# A helical minibinder against a tetratricopeptide repeat protein

An aspartate flanked by arginines and asparagines marks this site on a tetratricopeptide repeat protein from Actinomycetes. Beyond it lies a patch of valines, leucine and methionine, rimmed with charges. A 93-residue minibinder covers the site with its second and third helices.

Target sequence: MRMLGYDEAARDLDKDTLARRRRVLGEDHPHTLNTAAALVVSLVRLDDLERARDLGEDTLFRRRRVLGDDHGRTLDSANNLVVVLHMLGEDRLADQWLEWIKERRH

Starting binder: SKAEKYLEKLAEELEEAAEKTKNPELAEELREALETFRLSLFAYRRVREKNGKGNKSTEKKEKVLIELMKLQAEYYIEQHEEHEEEEEEEEEQ

Backbone model:
């Protein structure tokens, strides 16, 4: 049995925090993106995969622009997108992102 | 399973690295890496639970998730080991 109360509470807190940080710090601010990444995790755990994909793609591409393609946090966002895409059945696209990660592991 | 036990050990190593590192920025990076690793493990368990006995499609998804977790752990564990060596050398001087 899962502890749905924890995952739902984490999602709700991260969602509220994200909205506030987007407004106050901007959509590309590193703290905003850290909150977005945490929200992706909560959405996956709640099986809200379409929202997880949308937010995950946005977060990844913002991290690529802000931090660069080789940054650990950028690669973490790419990792979570692979997970989401596989859970959605988008296996070909997920495999492409896995290869992208493998090219940048050094 | 044997693969699952190995992956749990890697998660424990990441957790230990995050708790032990003295660099606060690295500690935050390691905590996100651990969260990312655990999400991959969560997905891996769901793939196994859903299908019981693997078919070819399910087996491929399991292999991708295992590879993803190995890449994550190997990268961040190595990064922590390098920092730990630097900290010990500085304390000796």
């Amino acid at each position: 049995m899962r502890m749905l109360g924890y995952d739902e509470a984490a999602r709700d807190l991260d969602k509220d925090t994200l909205a506030r940080r987007r407004r106050v710090l901007g959509e590309d601010h590193p703290h905003t993106l850290n909150t977005a990444a945490a929200l992706v995790v909560s959405l996956v755990r709640l099986d809200d995969l379409e929202r997880a994909r949308d937010l995950g793609e946005d977060t990844l591409f913002r991290r690529r622009r802000v931090l660069g393609d080789d940054h650990g946090r950028t690669l973490d966002s790419a990792n979570n997108l692979v997970v989401v895409l596989h859970m959605l059945g988008e296996d070909r696209l997920a495999d492409q992102w896995l290869e992208w990660i493998k090219e940048r592991r050094h | 399973s044997k693969a699952e036990k190995y992956l749990e050990k890697l998660a424990e190593e990441l957790e230990e690295a995050a708790e032990k590192t003295k660099n606060p920025e690295l500690a935050e990076e390691l905590r996100e890496a651990l969260e990312t690793f655990r999400l991959s493990l969560f997905a891996y368990r769901r793939v196994r639970e859903k299908n019981g006995k693997g078919n070819k499609s399910t087996e491929k998804k399991e292999k991708v998730l295992i590879e993803l977790m190995k890449l994550q752990a190997e990268y961040y564990i190595e990064q922590h080991e390098e920092h730990e060596e630097e900290e010990e050398e500085e304390e000796e001087q």

Every structure and binding outcome here is computed rather than measured. Each step makes substitutions in the parent sequence, meaning the best design so far. Substituted residues always belong to the binder, and the partners they contact to the target.

## The third helix and its neighbours

Q: Step 1 is Glu67Tyr, in the third helix, where the glutamate lies against the target's Lys102 and forms a salt bridge with it. Is the variant predicted to retain less affinity than the parent sequence?

A: Yes, it retains less in the model. Tyrosine rests on Leu98 and Lys102 but cannot pair with the lysine's charge. The added packing probably fails to repay the lost bridge.

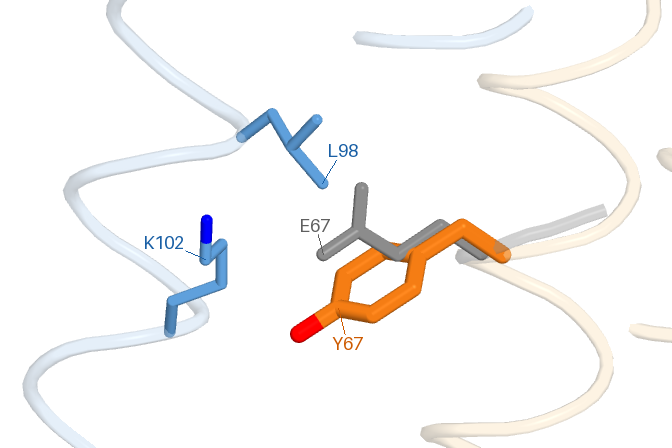
Glu67Tyr beside the target's Leu98 and Lys102, with the old side chain gray, the new one orange and target residues blue. Throughout, dashed lines are the polar contacts of just the one model drawn; the text follows the consensus of the predictions, so the two can differ.

Q: Step 2 combines Glu67Tyr with Phe42Gln, in the second helix, where the ring leans on the target's Arg45. Is the pair likely to harm binding?

A: Yes, it is predicted to be harmful. Gln42 only grazes Arg45, the Lys102 bridge is again missing, and the binder's Ser40 loses its hydrogen bond to the target's Asn79. Glu67Tyr alone already costs something, so the glutamine's share is unclear.

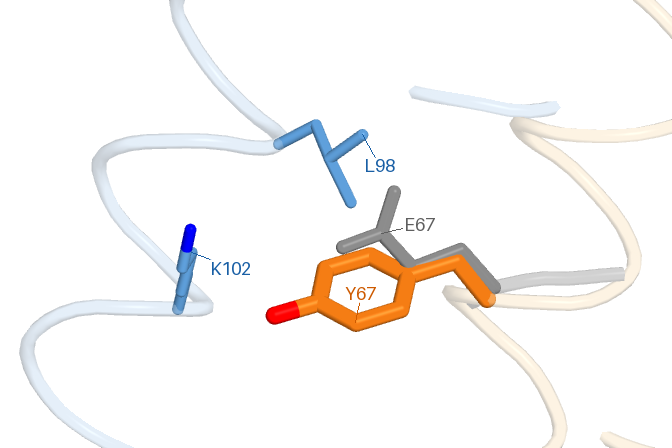
Glu67Tyr with the target's Leu98 and Lys102.

Q: Step 3 makes Lys60Arg and Val64Leu. The lysine pairs with the target's Asp95, and the valine touches His86 and Leu98. Suppose we claim that recognition would suffer. True?

A: Not true; predicted recognition holds steady. Arginine keeps the Asp95 bridge, while leucine keeps Leu98 and lets go of His86. Preserving charge and nonpolar character seems sufficient.

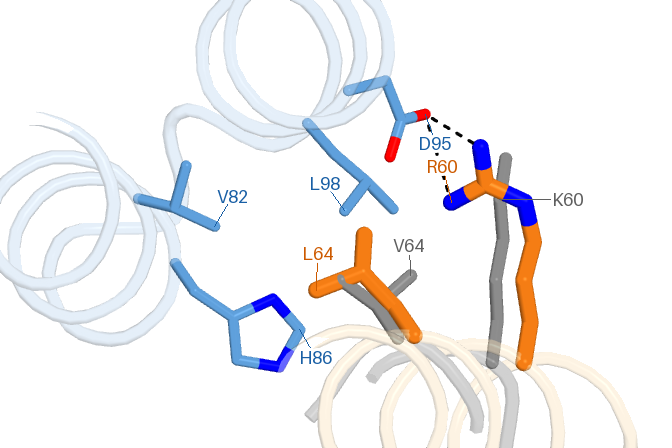
Val64Leu and Lys60Arg near the target's Val82, His86, Asp95 and Leu98.

Q: Step 4 makes Ala43Ser and Gln72Arg. The alanine sits against the target's Met87, and the glutamine hydrogen-bonds to Asp76, the aspartate that marks the site. If we ordered this variant, should we expect better or worse binding?

A: Neither; it is predicted to be about the same. Serine still meets Met87. Arginine bridges to Asp76, touches the target's Leu75 and hydrogen-bonds to the backbone of the target's Gly72. The cost of immobilizing a long, charged side chain may cancel these gains.

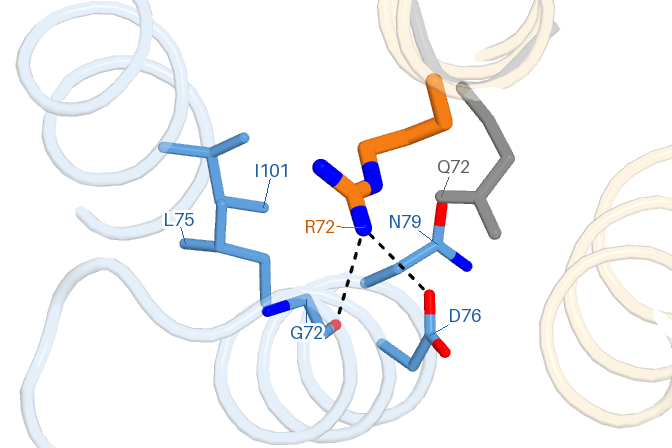
Gln72Arg among the target's Gly72, Leu75, Asp76, Asn79 and Ile101.

Q: Step 5 is Gln72Gly, at that same hydrogen-bond partner of the target's Asp76. If built, would it beat the parent sequence?

A: Most likely yes, by the prediction, and it becomes the parent sequence. Glycine gives up the hydrogen bond and merely brushes Arg105, so the contacts do not explain the gain. Perhaps the helices settle more easily with no side chain here.

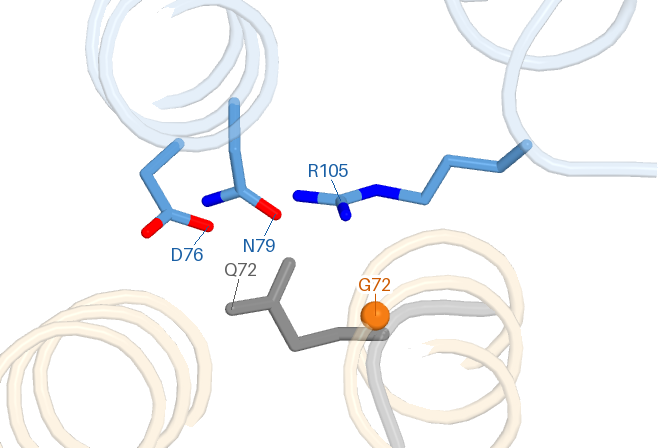
Gln72Gly near the target's Asp76, Asn79 and Arg105.

Q: Step 6 makes Tyr44Phe and Leu71Val. The tyrosine has no lasting target contact, and the leucine lightly touches Leu98, Lys102 and Arg105. Does the variant retain less predicted affinity?

A: Yes, less. Phe44 stays out of contact, and Val71 settles against Arg105 alone. Valine is shorter and less comfortable in a helix, which may matter, though the lost tyrosine hydroxyl could also affect the binder's fold.

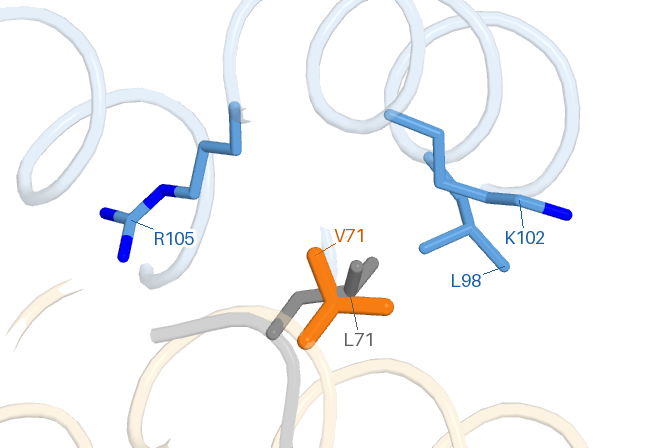
Leu71Val with the target's Leu98, Lys102 and Arg105.

Q: Step 7 is Lys61Arg, where the lysine lies along the target's His86 and pairs with Asp91. Is this likely to hurt binding?

A: No, it is predicted to be neutral. Arginine makes both contacts, suggesting that either long, positive side chain serves.

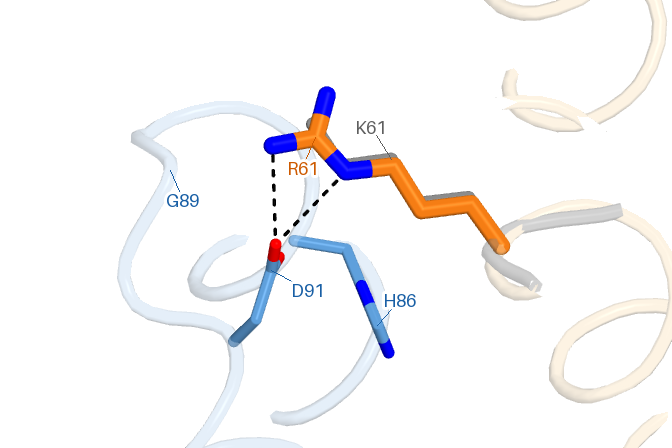
Lys61Arg beside the target's His86, Gly89 and Asp91.

## The second helix and the flanking charges

Q: Step 8 makes Glu28Asp and Asn55Asp. The glutamate, in the second helix, skims the target's Arg73, while the asparagine sits in a loop without a stable partner. Is it true that recognition would be impaired?

A: No, computed recognition is about unchanged. Asp28 gains a salt bridge to Arg73, Asp55 finds no partner, and the binder's Ala43 slips off Met87. A bridge at the edge, competing with water, may be worth little.

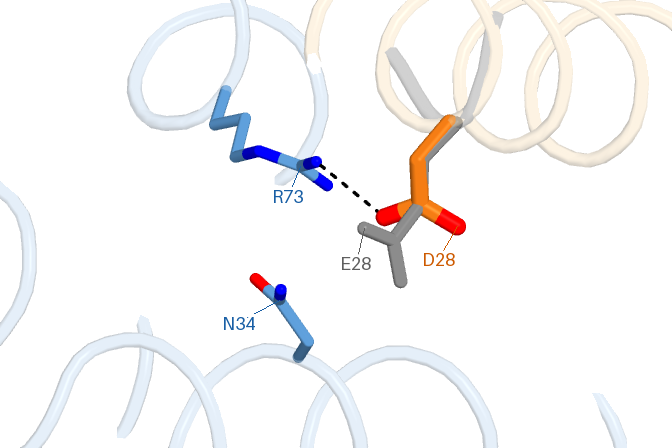
Glu28Asp near the target's Asn34 and Arg73.

Q: Step 9 is Ser40Leu, where the serine hydrogen-bonds to the target's Asn79 in the middle of the interface. Before ordering it, do we expect better or worse binding?

A: Worse; predicted binding drops sharply. Leucine presses on Asn79 and Val83 without the hydrogen bond, and the binder's Glu35, Thr36 and Ala43 each lose a contact. The bulkier side chain probably pries the helix out of position.

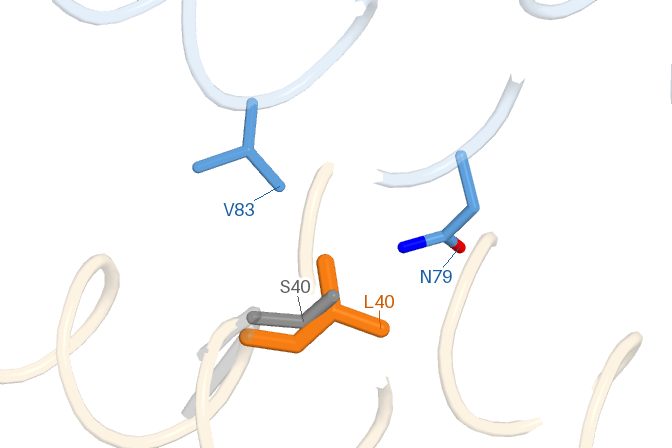
Ser40Leu against the target's Asn79 and Val83.

Q: Step 10 makes Ala33Glu and Lys60Glu. The alanine just reaches the target's Asp76, and the lysine pairs with Asp95. Would this variant, once built, outdo the parent sequence?

A: Probably not; it is predicted to fall far short. Glu33 bridges to Arg105 but brings its negative charge close to Asp76, and Glu60 loses Asp95. The binder's Tyr75 and Tyr76 shed contacts too. Both substitutions put an acid where the target offers an acid, so repulsion is plausible for either.

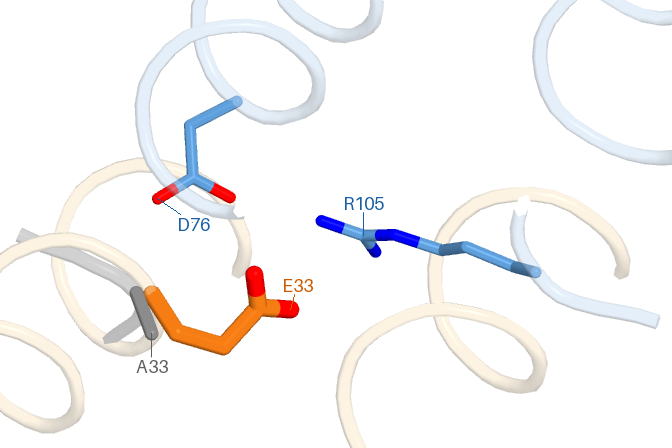
Ala33Glu with the target's Asp76 and Arg105.

Q: Step 11 makes Glu28Gln and Phe42Met. The glutamate grazes the target's Arg73, and the phenylalanine covers Val44 and Arg45. Does the model give this variant less affinity?

A: No, it retains about the same. Gln28 remains marginal, while Met42 keeps Arg45 and trades Val44 for Met87. A flexible nonpolar chain can apparently stand in for the ring.

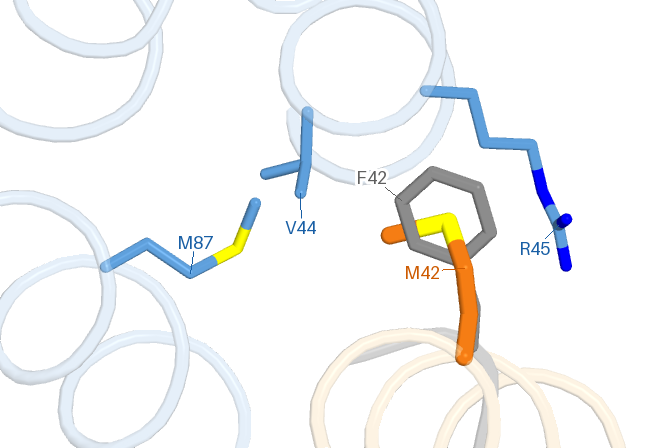
Phe42Met near the target's Val44, Arg45 and Met87.

Q: Step 12 makes Glu28Phe and Arg46Gly. The glutamate again has only its faint contact with Arg73, while the arginine pairs with the target's Asp47 and rests on Met87. Is binding likely to be harmed?

A: Yes, harm is predicted. Phe28 lies against Asn34 and Arg73, but Gly46 holds nothing, and the binder's Lys61 loses its Asp91 bridge. Since position 28 has tolerated other residues, removing the arginine is the likelier cause, though this is not isolated.

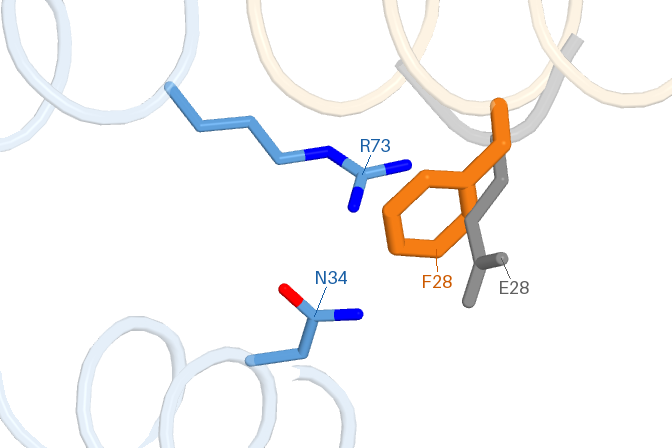
Glu28Phe beside the target's Asn34 and Arg73.

## Across both helices

Q: Step 13 makes Glu35Phe and Glu67Gln. The first glutamate rests on the target's Val41, and the second pairs with Lys102. Someone says recognition would weaken. True?

A: True, according to the prediction. Phe35 finds no stable contact, and Gln67 touches Lys102 without a salt bridge. This fits the idea from step 1 that position 67 needs its charge, although losing Val41 may contribute.

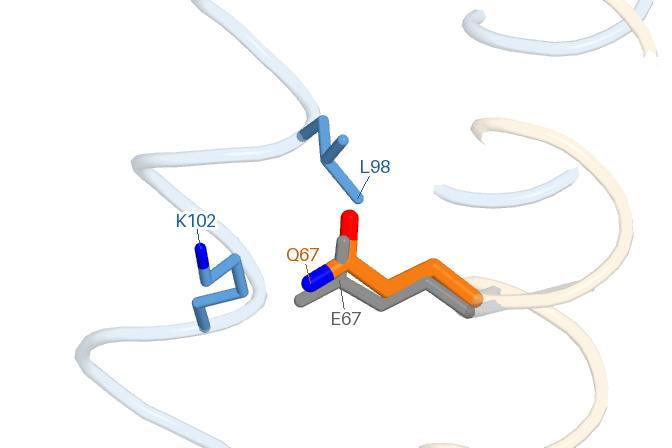
Glu67Gln with the target's Leu98 and Lys102.

Q: Step 14 is Tyr76Asn, in the third helix. The tyrosine lies on the target's Gly72 and Asp76, hydrogen-bonding to the backbone of the first and to the second. Would we be ordering a better or a worse binder?

A: Neither; predicted binding is about level. Asparagine loses all those contacts and only brushes Arg105. The contacts do not explain this tolerance, a reminder that a well-connected residue can be dispensable.

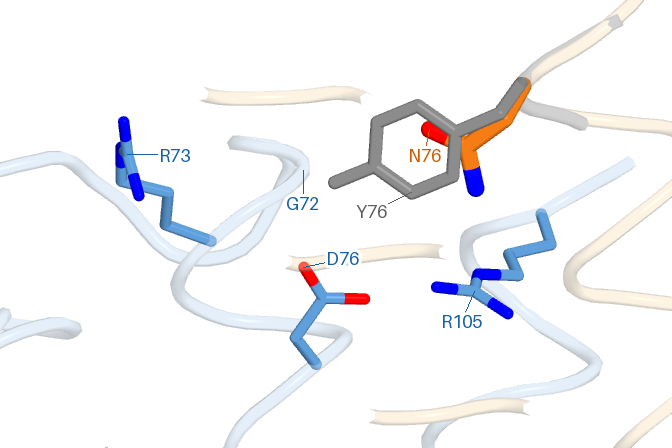
Tyr76Asn near the target's Gly72, Arg73, Asp76 and Arg105.

Q: Step 15 makes Glu29Asn and Glu32Met, in the second helix. Glu29 skims the target's His71 and Arg73. Glu32 bridges to Arg63 and Arg73 while lying against the like-charged Asp76. Would the variant beat the parent sequence?

A: Probably not; it falls short in the model. Asn29 hydrogen-bonds to Arg73, and Met32 rests on Asn34 and Arg73. Losing two salt bridges probably outweighs any relief of repulsion, though neither substitution is tested alone.

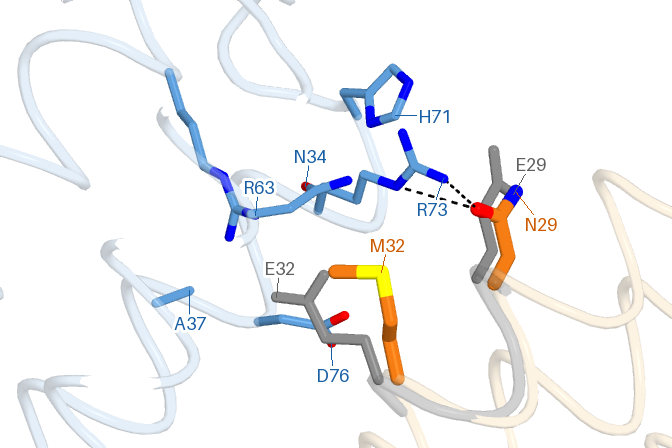
Glu32Met and Glu29Asn among the target's Asn34, Arg63, His71, Arg73 and Asp76.

Q: Step 16 makes Arg38Tyr and Val64Ala. The arginine, in the second helix, grazes the target's Arg45, and the valine sits on His86 and Leu98. Is less affinity predicted?

A: No, the model gives it more, and it becomes the parent sequence. Tyr38 only skims Arg45, and Ala64 lightly touches His86, Asp95 and Leu98. Meanwhile the binder's Leu39 gains Val83 and its Lys61 packs against Asp91. Removing a positive charge near Arg45 may help, as may closer seating over alanine; the credit cannot be divided.

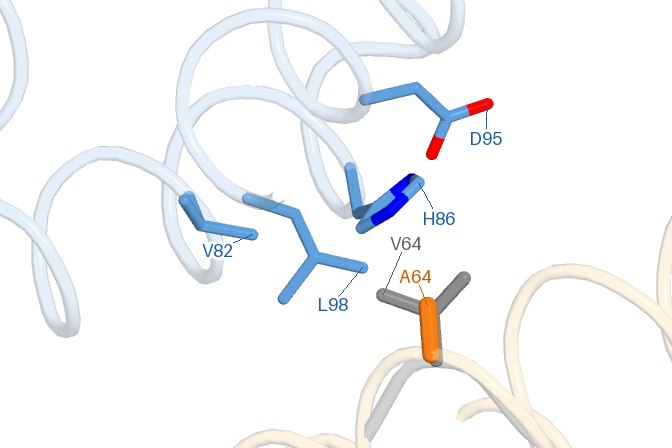
Val64Ala near the target's Val82, His86, Asp95 and Leu98.

Q: Step 17 makes Glu29Gln and Leu68Asn. The glutamate brushes the target's His71 and Arg73, while the leucine nestles against Asn79, Val82 and Leu98. Is this likely to damage binding?

A: Yes, and the predicted damage is large. Gln29 stays peripheral. Asn68 hydrogen-bonds to Asn79 and still touches Leu98, but loses Val82. A polar amide in this largely nonpolar pocket is the likelier cause, though the lost charge at 29 may contribute.

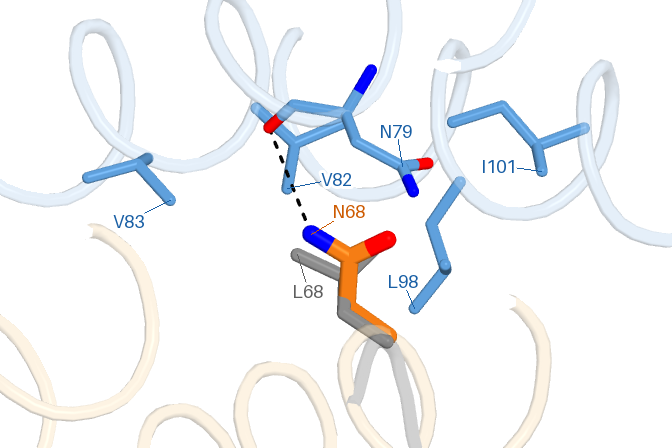
Leu68Asn among the target's Asn79, Val82, Val83, Leu98 and Ile101.

## The whole interface

The best design comes from step 16 and carries Arg38Tyr, Val64Ala and Gln72Gly. It is predicted to bind better than the starting binder, with a confidently modelled interface.

Final binder: SKAEKYLEKLAEELEEAAEKTKNPELAEELREALETFYLSLFAYRRVREKNGKGNKSTEKKEKALIELMKLGAEYYIEQHEEHEEEEEEEEEQ

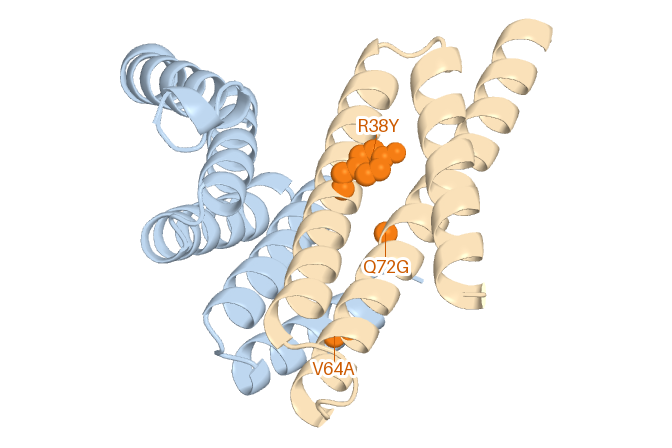
The final complex, with the target pale blue, the binder pale orange and side chains that differ from the start as orange spheres.

The predictions favor a snug centre, with the binder's small, polar Ser40 meeting the target's Asn79, Leu68 on Val82 and Leu98, and Leu39 across Val41, Val44 and Val83. Position 42 accepts phenylalanine or methionine. Glycine is preferred at 72, and alanine at 64 does well alongside tyrosine at 38.

Around that centre they favor matched charges: acids at binder positions 32 and 67 for the target's Arg63, Arg73 and Lys102, and bases at 46, 60 and 61 toward its Asp47, Asp95 and Asp91. Much of this evidence comes from paired substitutions. Binder positions 28 and 76 appear tolerant.

They disfavor bulk at 40, a polar residue at 68, new acids facing the target's aspartates, and exchanging the established salt bridges for packing alone.